# Minibinder substitutions against a bacterial GIY-YIG domain-containing protein

The target was a GIY-YIG domain-containing protein from bacteria.

Target sequence: MDTEFLLHVASLRPKLDALLAMEPVKPSLLPKQMPKAGVYLLSEGNEYLYVGRSNNIRGRIGRHSRPGATHRMAAFAFRIARQVTGRLDASYKTGEGTRDALAREPEFARAFVEAKARVREMDLRYVEEADPVRQALLEVYVALAVKAKHNDFDNH

Starting binder: DEIEFSEEEIRALANRFESAFSQTEDPEEKEEVALSFLRIVLDLYLKAPRKNKNSLKYIMAKILEKYEKVEKLLQ

Modelled complex:
């Protein structure tokens, strides 16, 4: 077994603990000082909802929640809108053309705007991780550990 | 550059992990199997096109779950 890979795996638990111990912030009011690259977690109350990774966390959070963000940019808000409107059909999940069409439906478009606004007021936690291997592992590890509701690993 | 996978190939990879993991009852051997497959699947994940990434993440999550259970036994 590669010693370096063992160290990558061993680093996951301390990073998870640091992420969960963080005092949450709001996407609408991000602090001036925050890590650039790493893993982030969105939650509401006692529900962990979404885990992601980015080499620009501030920018990525903006893309998730800006009023003008498209469904390609605000994937989490798009999933919320699908859930709220009952549009969980597999065809809406997999087809780019069908997602474009759904985004143009007036009822769905309103739900999507509301979902982006909802994300802006969620609890955000993050932890710095710039190594590409550890970052990918950590994203999966955090999502598994907190059982994030909208990381849809199981919906294939 | 990219390595594409069919759904059948991805399922076969998961089955190979489960088979290898189940062939031994020795916790140290189980741990090595889990780490070996995690490394393999992660390497594939990093090279995979977008359409395959969620399925490969799912396999990584299952491997990590089993790895953690074994690591607790070895403490």
């Amino acid at each position: 077994m590669d010693t370096e890979f063992l160290l990558h795996v061993a680093s996951l638990r301390p990073k998870l603990d640091a992420l969960l111990a963080m005092e949450p912030v709001k996407p609408s009011l991000l602090p001036k000082q925050m890590p650039k690259a790493g893993v982030y977690l969105l939650s509401e109350g006692n529900e962990y909802l979404y885990v992601g990774r980015s080499n620009n966390i501030r920018g990525r959070i903006g893309r998730h929640s800006r009023p003008g963000a498209t469904h390609r940019m605000a994937a989490f808000a798009f999933r919320i809108a699908r859930q709220v409107t009952g549009r969980l059909d597999a065809s809406y999940k997999t087809g780019e053309g069908t997602r474009d069409a759904l985004a143009r439906e007036p009822e769905f478009a309103r739900a999507f705007v509301e979902a982006k606004a909802r994300v802006r007021e969620m609890d955000l936690r993050y932890v710095e991780e710039a190594d590409p291997v550890r970052q990918a592992l950590l994203e999966v590890y955090v999502a598994l550990a907190v059982k994030a509701k909208h990381n849809d690993f199981d919906n294939h | 550059d990219e390595i594409e996978f069919s759904e059948e190939e991805i399922r076969a990879l998961a089955n190979r992990f489960e088979s290898a993991f189940s062939q031994t009852e020795d916790p140290e051997e189980k741990e090595e199997v889990a780490l070996s497959f995690l490394r393999i699947v992660l390497d594939l994940y990093l090279k995979a096109p977008r359409k395959n990434k969620n399925s490969l993440k799912y396999i990584m999550a299952k491997i990590l779950e089993k790895y953690e259970k074994v690591e607790k036994l070895l403490q």

All structures and binding effects described here were computed, and none was measured.

## Leu38Met and Leu46Tyr

The Leu38Met and Leu46Tyr variant was predicted to bind far more weakly than the starting design. Leu38, on the binder's second helix, had packed against the target's Phe5 and Leu137, while Leu46 only grazed target Val133. The variant could not be placed reliably on the target, so neither substitution could be singled out.

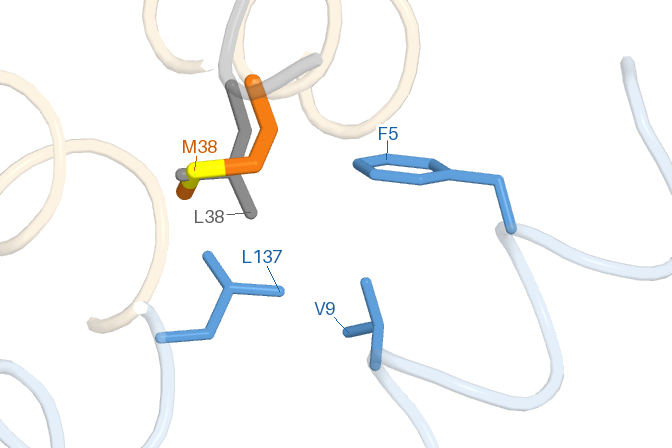
Leu38Met beside target Phe5, Val9 and Leu137, with the old side chain gray, the new one orange and target residues blue. These views use one predicted model apiece and draw its polar contacts as dashes; some don't hold up in repeat predictions, and the text doesn't count them.

## Leu42His and Tyr45Phe

After Leu42His and Tyr45Phe, the modelled interface was much less stable. On the second helix, Leu42 had rested against target Leu137, and Tyr45 had hydrogen-bonded to target Arg53 while touching Ala136. No dependable complex emerged, perhaps because histidine brought polarity to a hydrophobic contact, or because phenylalanine lacked the hydrogen-bonding hydroxyl.

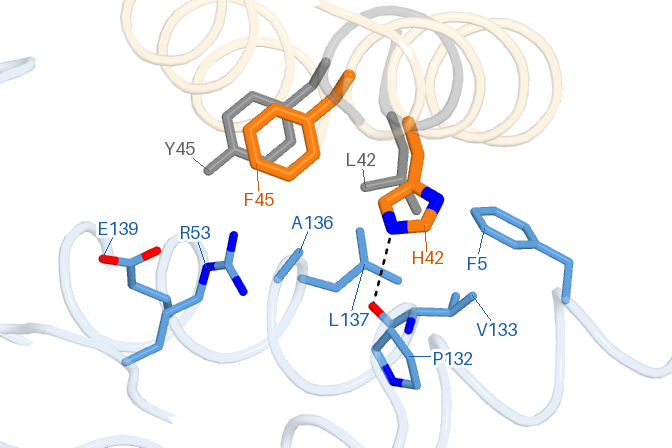
Leu42His and Tyr45Phe with target residues including Arg53, Ala136 and Leu137.

## Asp26Thr and Arg39Lys

The predicted consequence of Asp26Thr and Arg39Lys was stronger binding. Loop position 26 made no lasting target contact with either residue. On the second helix, Lys39 still packed against the target's Asp2 and Phe5, but without arginine's salt bridge to Asp2. These contacts did not explain the gain. Both substitutions were carried forward.

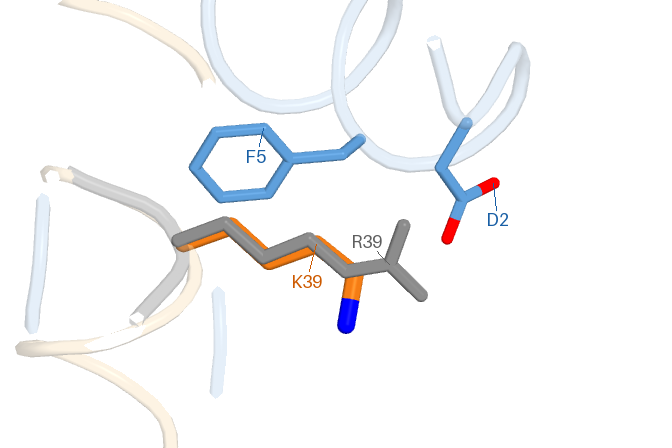
Arg39Lys beside target Asp2 and Phe5.

## Leu35Tyr and Leu42Asp

The Leu35Tyr and Leu42Asp variant was expected to bind far more weakly than the best design so far. Leu35, on the second helix, had lain against the target's Met1, Leu6 and Val9, and Leu42 against its Leu137. The binding mode became uncertain. Burying aspartate's charge against leucine would be costly, and tyrosine may have been too bulky.

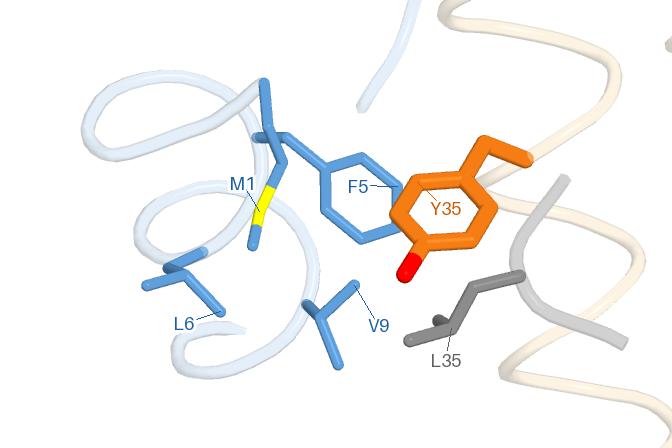
Leu35Tyr with target Met1, Phe5, Leu6 and Val9.

## Leu35Phe and Glu68Asp

With Leu35Phe and Glu68Asp, the computed interface was considerably less stable. Phe35 touched the same target residues as leucine had. On the third helix, the shorter Asp68 gave up glutamate's hydrogen bond and packing with target Tyr141 and formed a salt bridge with target Arg13. Losing Tyr141 may have mattered, though a poorer fit at position 35 was also possible.

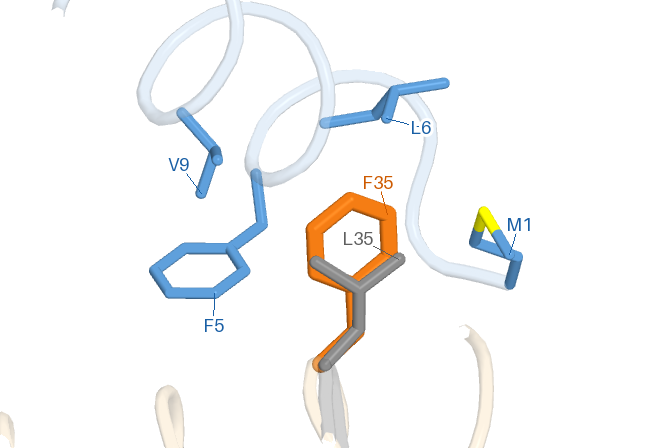
Leu35Phe with target Met1, Phe5, Leu6 and Val9.

## Lys39Arg and Leu64Phe

Lys39Arg and Leu64Phe weakened predicted binding. Arg39 restored the salt bridge to target Asp2. On the third helix, Phe64 kept leucine's contacts with the target's Val140 and Tyr141 and also reached Leu12 and Leu137. The added contacts did not account for the decline, although the ring may have crowded this hydrophobic patch.

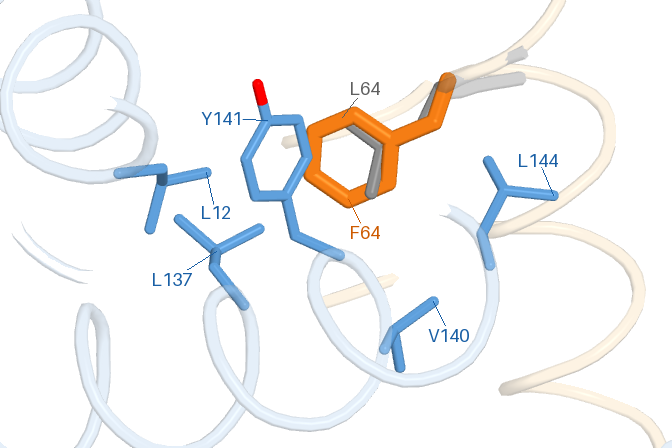
Leu64Phe among target Leu12, Leu137, Val140, Tyr141 and Leu144.

## Leu35Glu and Tyr58Glu

The Leu35Glu and Tyr58Glu variant was predicted to bind much more weakly than the best design so far. Leu35 had covered the target's Met1, Leu6 and Val9, and Tyr58, on the third helix, had packed against its Phe153. The variant had no well-defined position on the target, probably because carboxylates suited these nonpolar surfaces poorly.

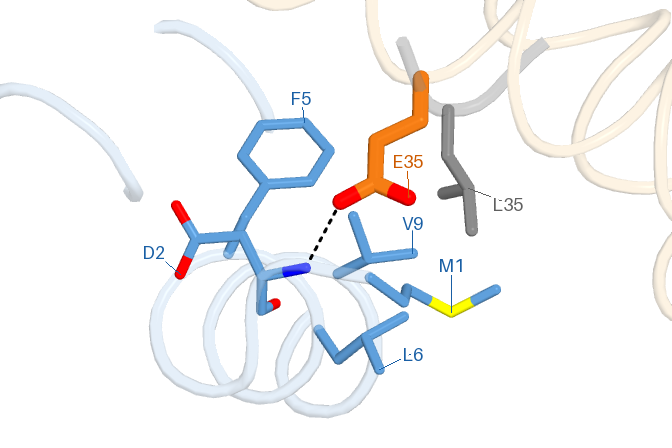
Leu35Glu with target Met1, Asp2, Phe5, Leu6 and Val9.

## Ala14Leu and Leu46Phe

The interface after Ala14Leu and Leu46Phe was modelled as more stable. Position 14, on the first helix, had no steady target contact before or after. Phe46 packed against the target's Pro132, Val133 and Ala136, which leucine had only brushed. The ring plausibly filled a gap, though its effect was not separated from that of Leu14. Both substitutions were kept.

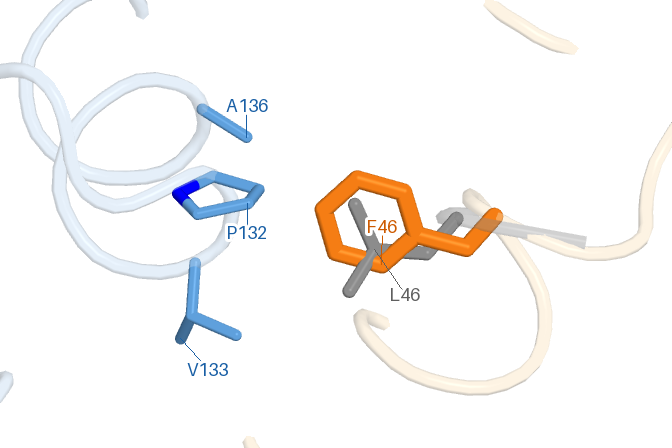
Leu46Phe against target Pro132, Val133 and Ala136.

## Leu38Tyr and Ala61Gly

The computed consequence of Leu38Tyr and Ala61Gly was greatly weakened binding. Leu38 had sat against the target's Phe5 and Leu137, while Ala61, on the third helix, lightly touched its Val140, Leu144 and Phe153. No reliable bound arrangement was found. Tyrosine may have overfilled the leucine's site, and glycine tends to destabilize helices.

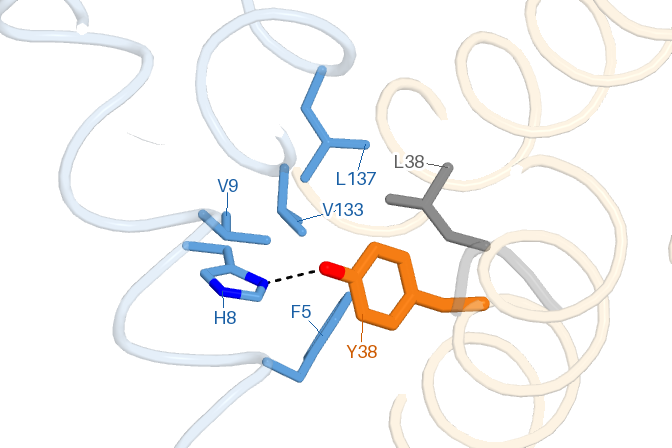
Leu38Tyr with target Phe5, His8, Val9, Val133 and Leu137.

## Leu38Phe and Phe46Trp

The Leu38Phe and Phe46Trp variant was expected to fall far below the best design so far in binding strength. Both substitutions enlarged side chains that already packed, Leu38 on the target's Phe5 and Leu137, and Phe46 on its Pro132, Val133 and Ala136. The resulting complex was too uncertain to read, but either residue may have outgrown its space.

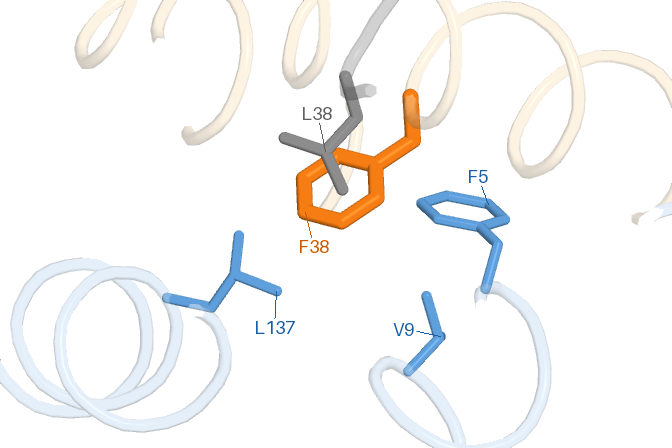
Leu38Phe beside target Phe5, Val9 and Leu137.

## Lys39Gln and Leu44Met

After Lys39Gln and Leu44Met, the predicted interface was about as stable as before. In this comparison Lys39 did form a salt bridge with target Asp2. Gln39 replaced it with a hydrogen bond and still packed on target Phe5, suggesting that the charge was dispensable. Position 44, on the second helix, had no steady target contact with either residue. Neither substitution was kept.

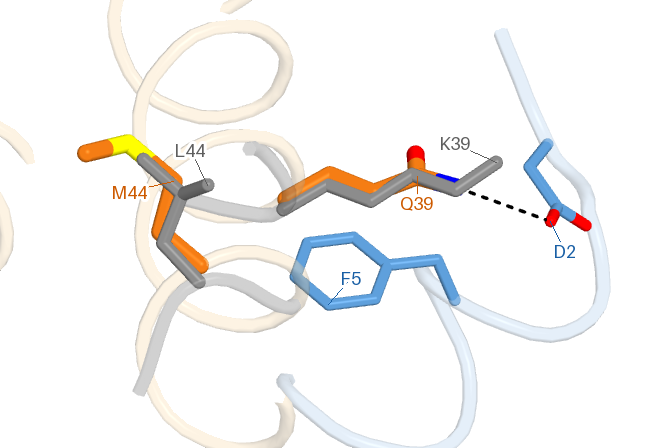
Lys39Gln and Leu44Met, shown with target Asp2 and Phe5.

## Glu18Tyr and Ala61Lys

Glu18Tyr and Ala61Lys strengthened modelled binding. Position 18, on the first helix, gained no steady target contact. Lys61 packed against the target's Val140, Leu144 and Phe153, which alanine had scarcely reached, and hydrogen-bonded to the backbone of target Asn151. Lysine's long hydrocarbon stem and polar tip plausibly suited this mixed site, though Tyr18 may have contributed.

Elsewhere, binder Phe46 lost contact with target Ala136, and binder Glu68 lost its hydrogen bond to target Tyr141. Both substitutions were carried forward.

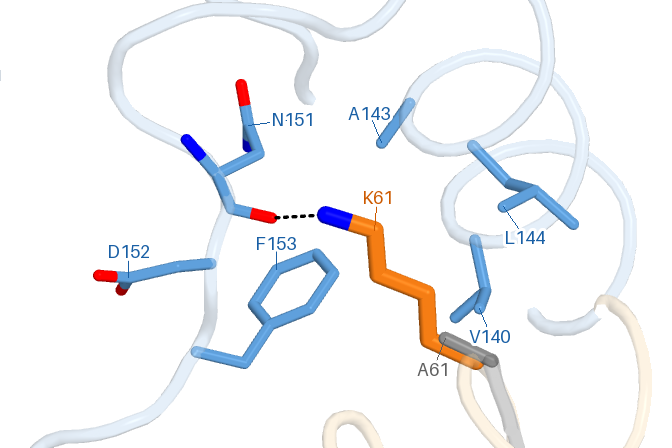
Ala61Lys with target residues including Val140, Leu144, Asn151 and Phe153.

## Phe46Leu and Lys61Ala

The Phe46Leu and Lys61Ala variant was predicted to bind far more weakly than the best design so far. Leu46 only skimmed the target's Pro132 and Val133, where phenylalanine had packed. Of lysine's contacts, Ala61 retained only target Phe153. Because the binder still carried Leu14 and Tyr18, this reversal showed that Phe46 and Lys61 mattered as a pair, without dividing the credit between them.

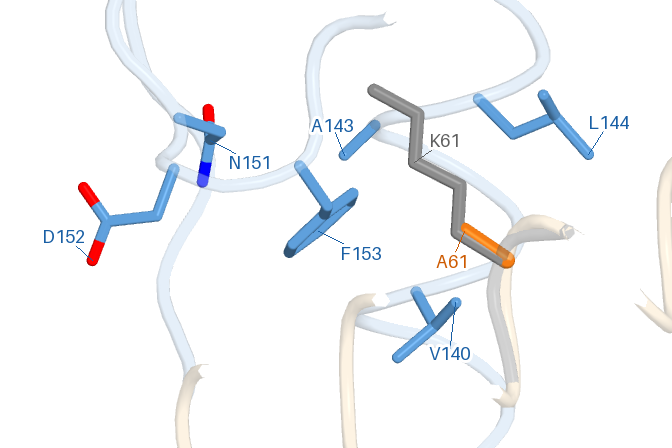
Lys61Ala with target residues including Val140, Leu144, Asn151 and Phe153.

## Tyr45Thr and Leu64Tyr

The interface after Tyr45Thr and Leu64Tyr was computed to be less stable. The short Thr45 lost tyrosine's hydrogen bond to target Arg53 and its packing on Ala136. Tyr64 kept the target's Val140 and Tyr141, added Leu12 and Leu144, and hydrogen-bonded to the Leu137 backbone. Other contacts shifted too, bringing binder Lys57 near the like-charged target Arg53. These disturbances may have outweighed the new contacts.

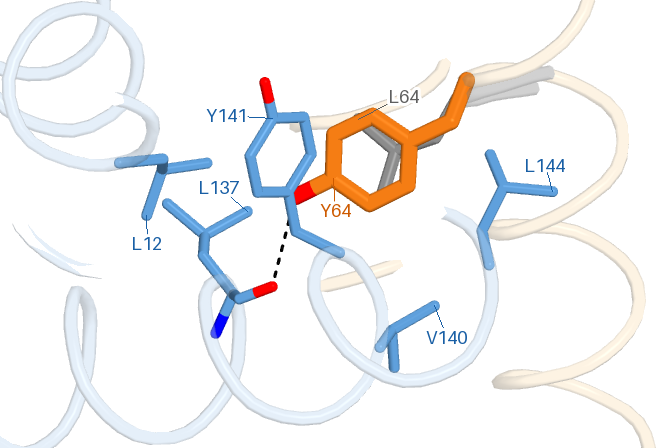
Leu64Tyr among target Leu12, Leu137, Val140, Tyr141 and Leu144.

## Tyr58Leu and Leu64Glu

The expected consequence of Tyr58Leu and Leu64Glu was much weaker binding. Tyr58 had packed on the target's Phe153 and Asp154, and Leu64 on its Val140 and Tyr141. The variant could not be docked with any certainty. A charge in the hydrophobic site at position 64 was a likely cause, possibly compounded by the lost ring at 58.

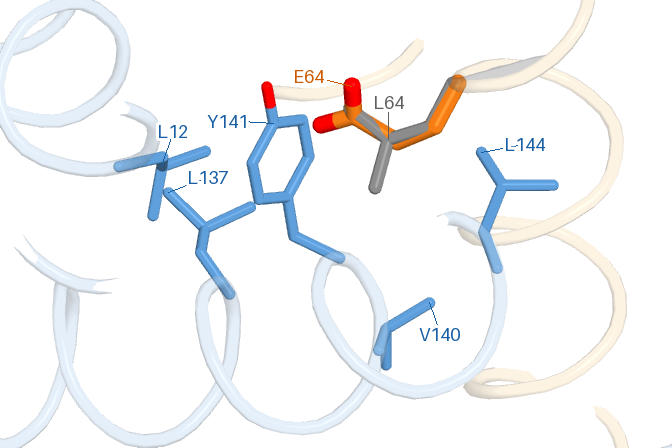
Leu64Glu, overlaid on the earlier design's pose, with target Leu12, Leu137, Val140, Tyr141 and Leu144.

## Leu42Arg and Glu65Thr

The Leu42Arg and Glu65Thr variant was modelled as binding far more weakly than the best design so far. Leu42 had contacted target Leu137, and Glu65, on the third helix, target Leu144. No credible binding mode remained. Like histidine and aspartate, arginine probably suited the nonpolar site at 42 poorly, although none was tested alone.

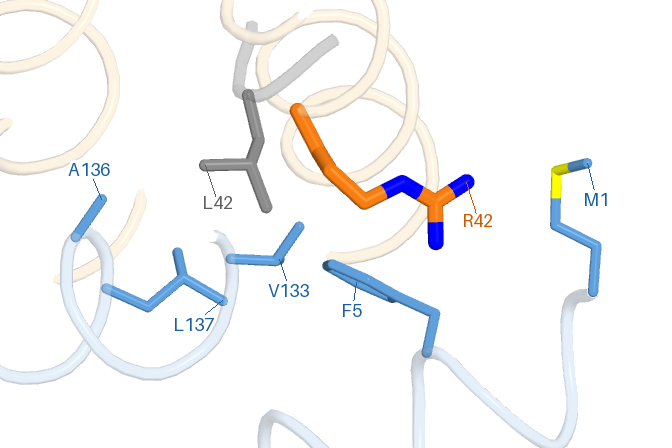
Leu42Arg with target Met1, Phe5, Val133, Ala136 and Leu137.

## Lys39Ile and Leu42Ile

With Lys39Ile and Leu42Ile, the predicted interface was less stable. Ile39 still packed on the target's Asp2 and Phe5, while Ile42 kept target Leu137 and added Phe5. The contacts gave no clear reason for the decline. Isoleucine's branching near the backbone may have fitted the helix less well, and Ile39 offered Asp2 no polar partner.

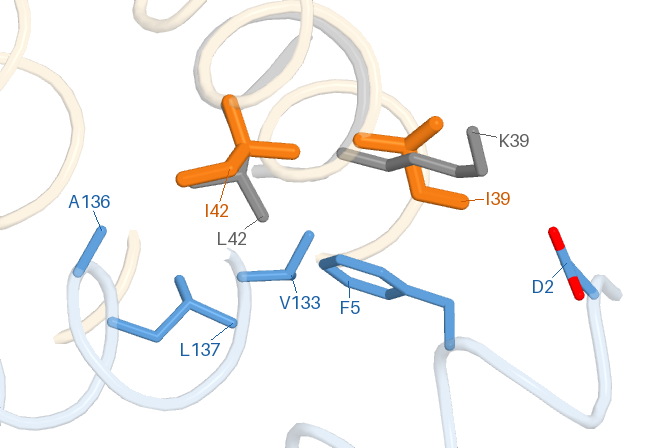
Leu42Ile and Lys39Ile with target Asp2, Phe5, Val133, Ala136 and Leu137.

## Phe46Tyr and Tyr58Phe

The computed consequence of Phe46Tyr and Tyr58Phe was weakened binding. Tyr46 kept the packing on the target's Pro132 and Val133 and added hydrogen bonds to their backbone. Phe58 touched the target's Phe153 and Asp154, as tyrosine had. The contacts left the loss unexplained, though a buried hydroxyl does not always repay the cost of shedding water.

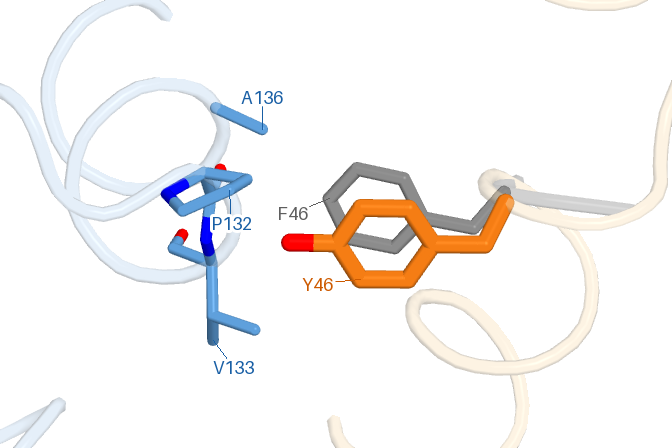
Phe46Tyr against target Pro132, Val133 and Ala136.

## The best design

The best design overall carried Ala14Leu, Glu18Tyr, Asp26Thr, Arg39Lys, Leu46Phe and Ala61Lys. It was predicted to bind far more strongly than the starting design, and its interface was modelled with confidence.

Final binder: DEIEFSEEEIRALLNRFYSAFSQTETPEEKEEVALSFLKIVLDLYFKAPRKNKNSLKYIMKKILEKYEKVEKLLQ

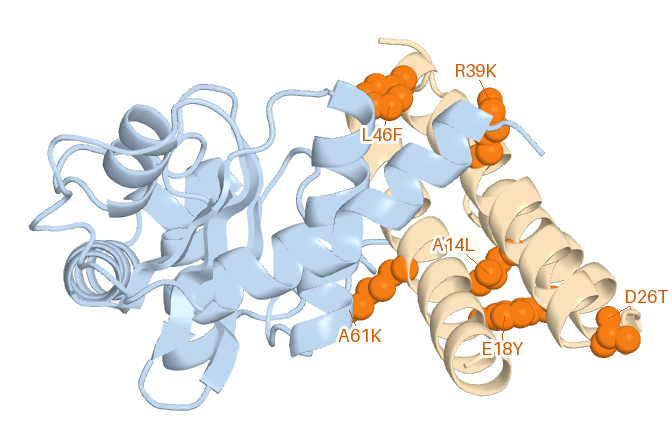
The final complex, with the target pale blue, the binder pale orange and side chains that differ from the start as orange spheres.

## What the target wants from a binder

The predictions favored a hydrophobic core of leucines on the binder's second and third helices: Leu35 on the target's Met1 and Val9, Leu38 on its Phe5 and Leu137, Leu42 on its Leu137, and Leu64 on its Val140 and Tyr141. Every design that replaced one of these fared worse, though always alongside a second substitution. Charged residues and aromatic rings were best avoided here.

Larger side chains were favored at two sites where the original residues made little contact. Phenylalanine at 46 covered the target's Pro132 and Val133, whereas designs with tyrosine or tryptophan there did worse. Lysine at 61 lay across the target's Val140, Leu144 and Phe153 and reached its Asn151 backbone.

Around this core, the predictions supported keeping Tyr45 for its hydrogen bond to target Arg53, Tyr58 against target Phe153, and Glu68 long enough to reach target Tyr141. Binder Lys57 retained its salt bridge to target Glu139 but was never varied. Position 39, beside target Asp2, appeared to accept lysine or glutamine. Extra contacts, hydrogen bonds or salt bridges did not by themselves ensure stronger predicted binding, especially when they came with the replacement of a side chain that already fitted.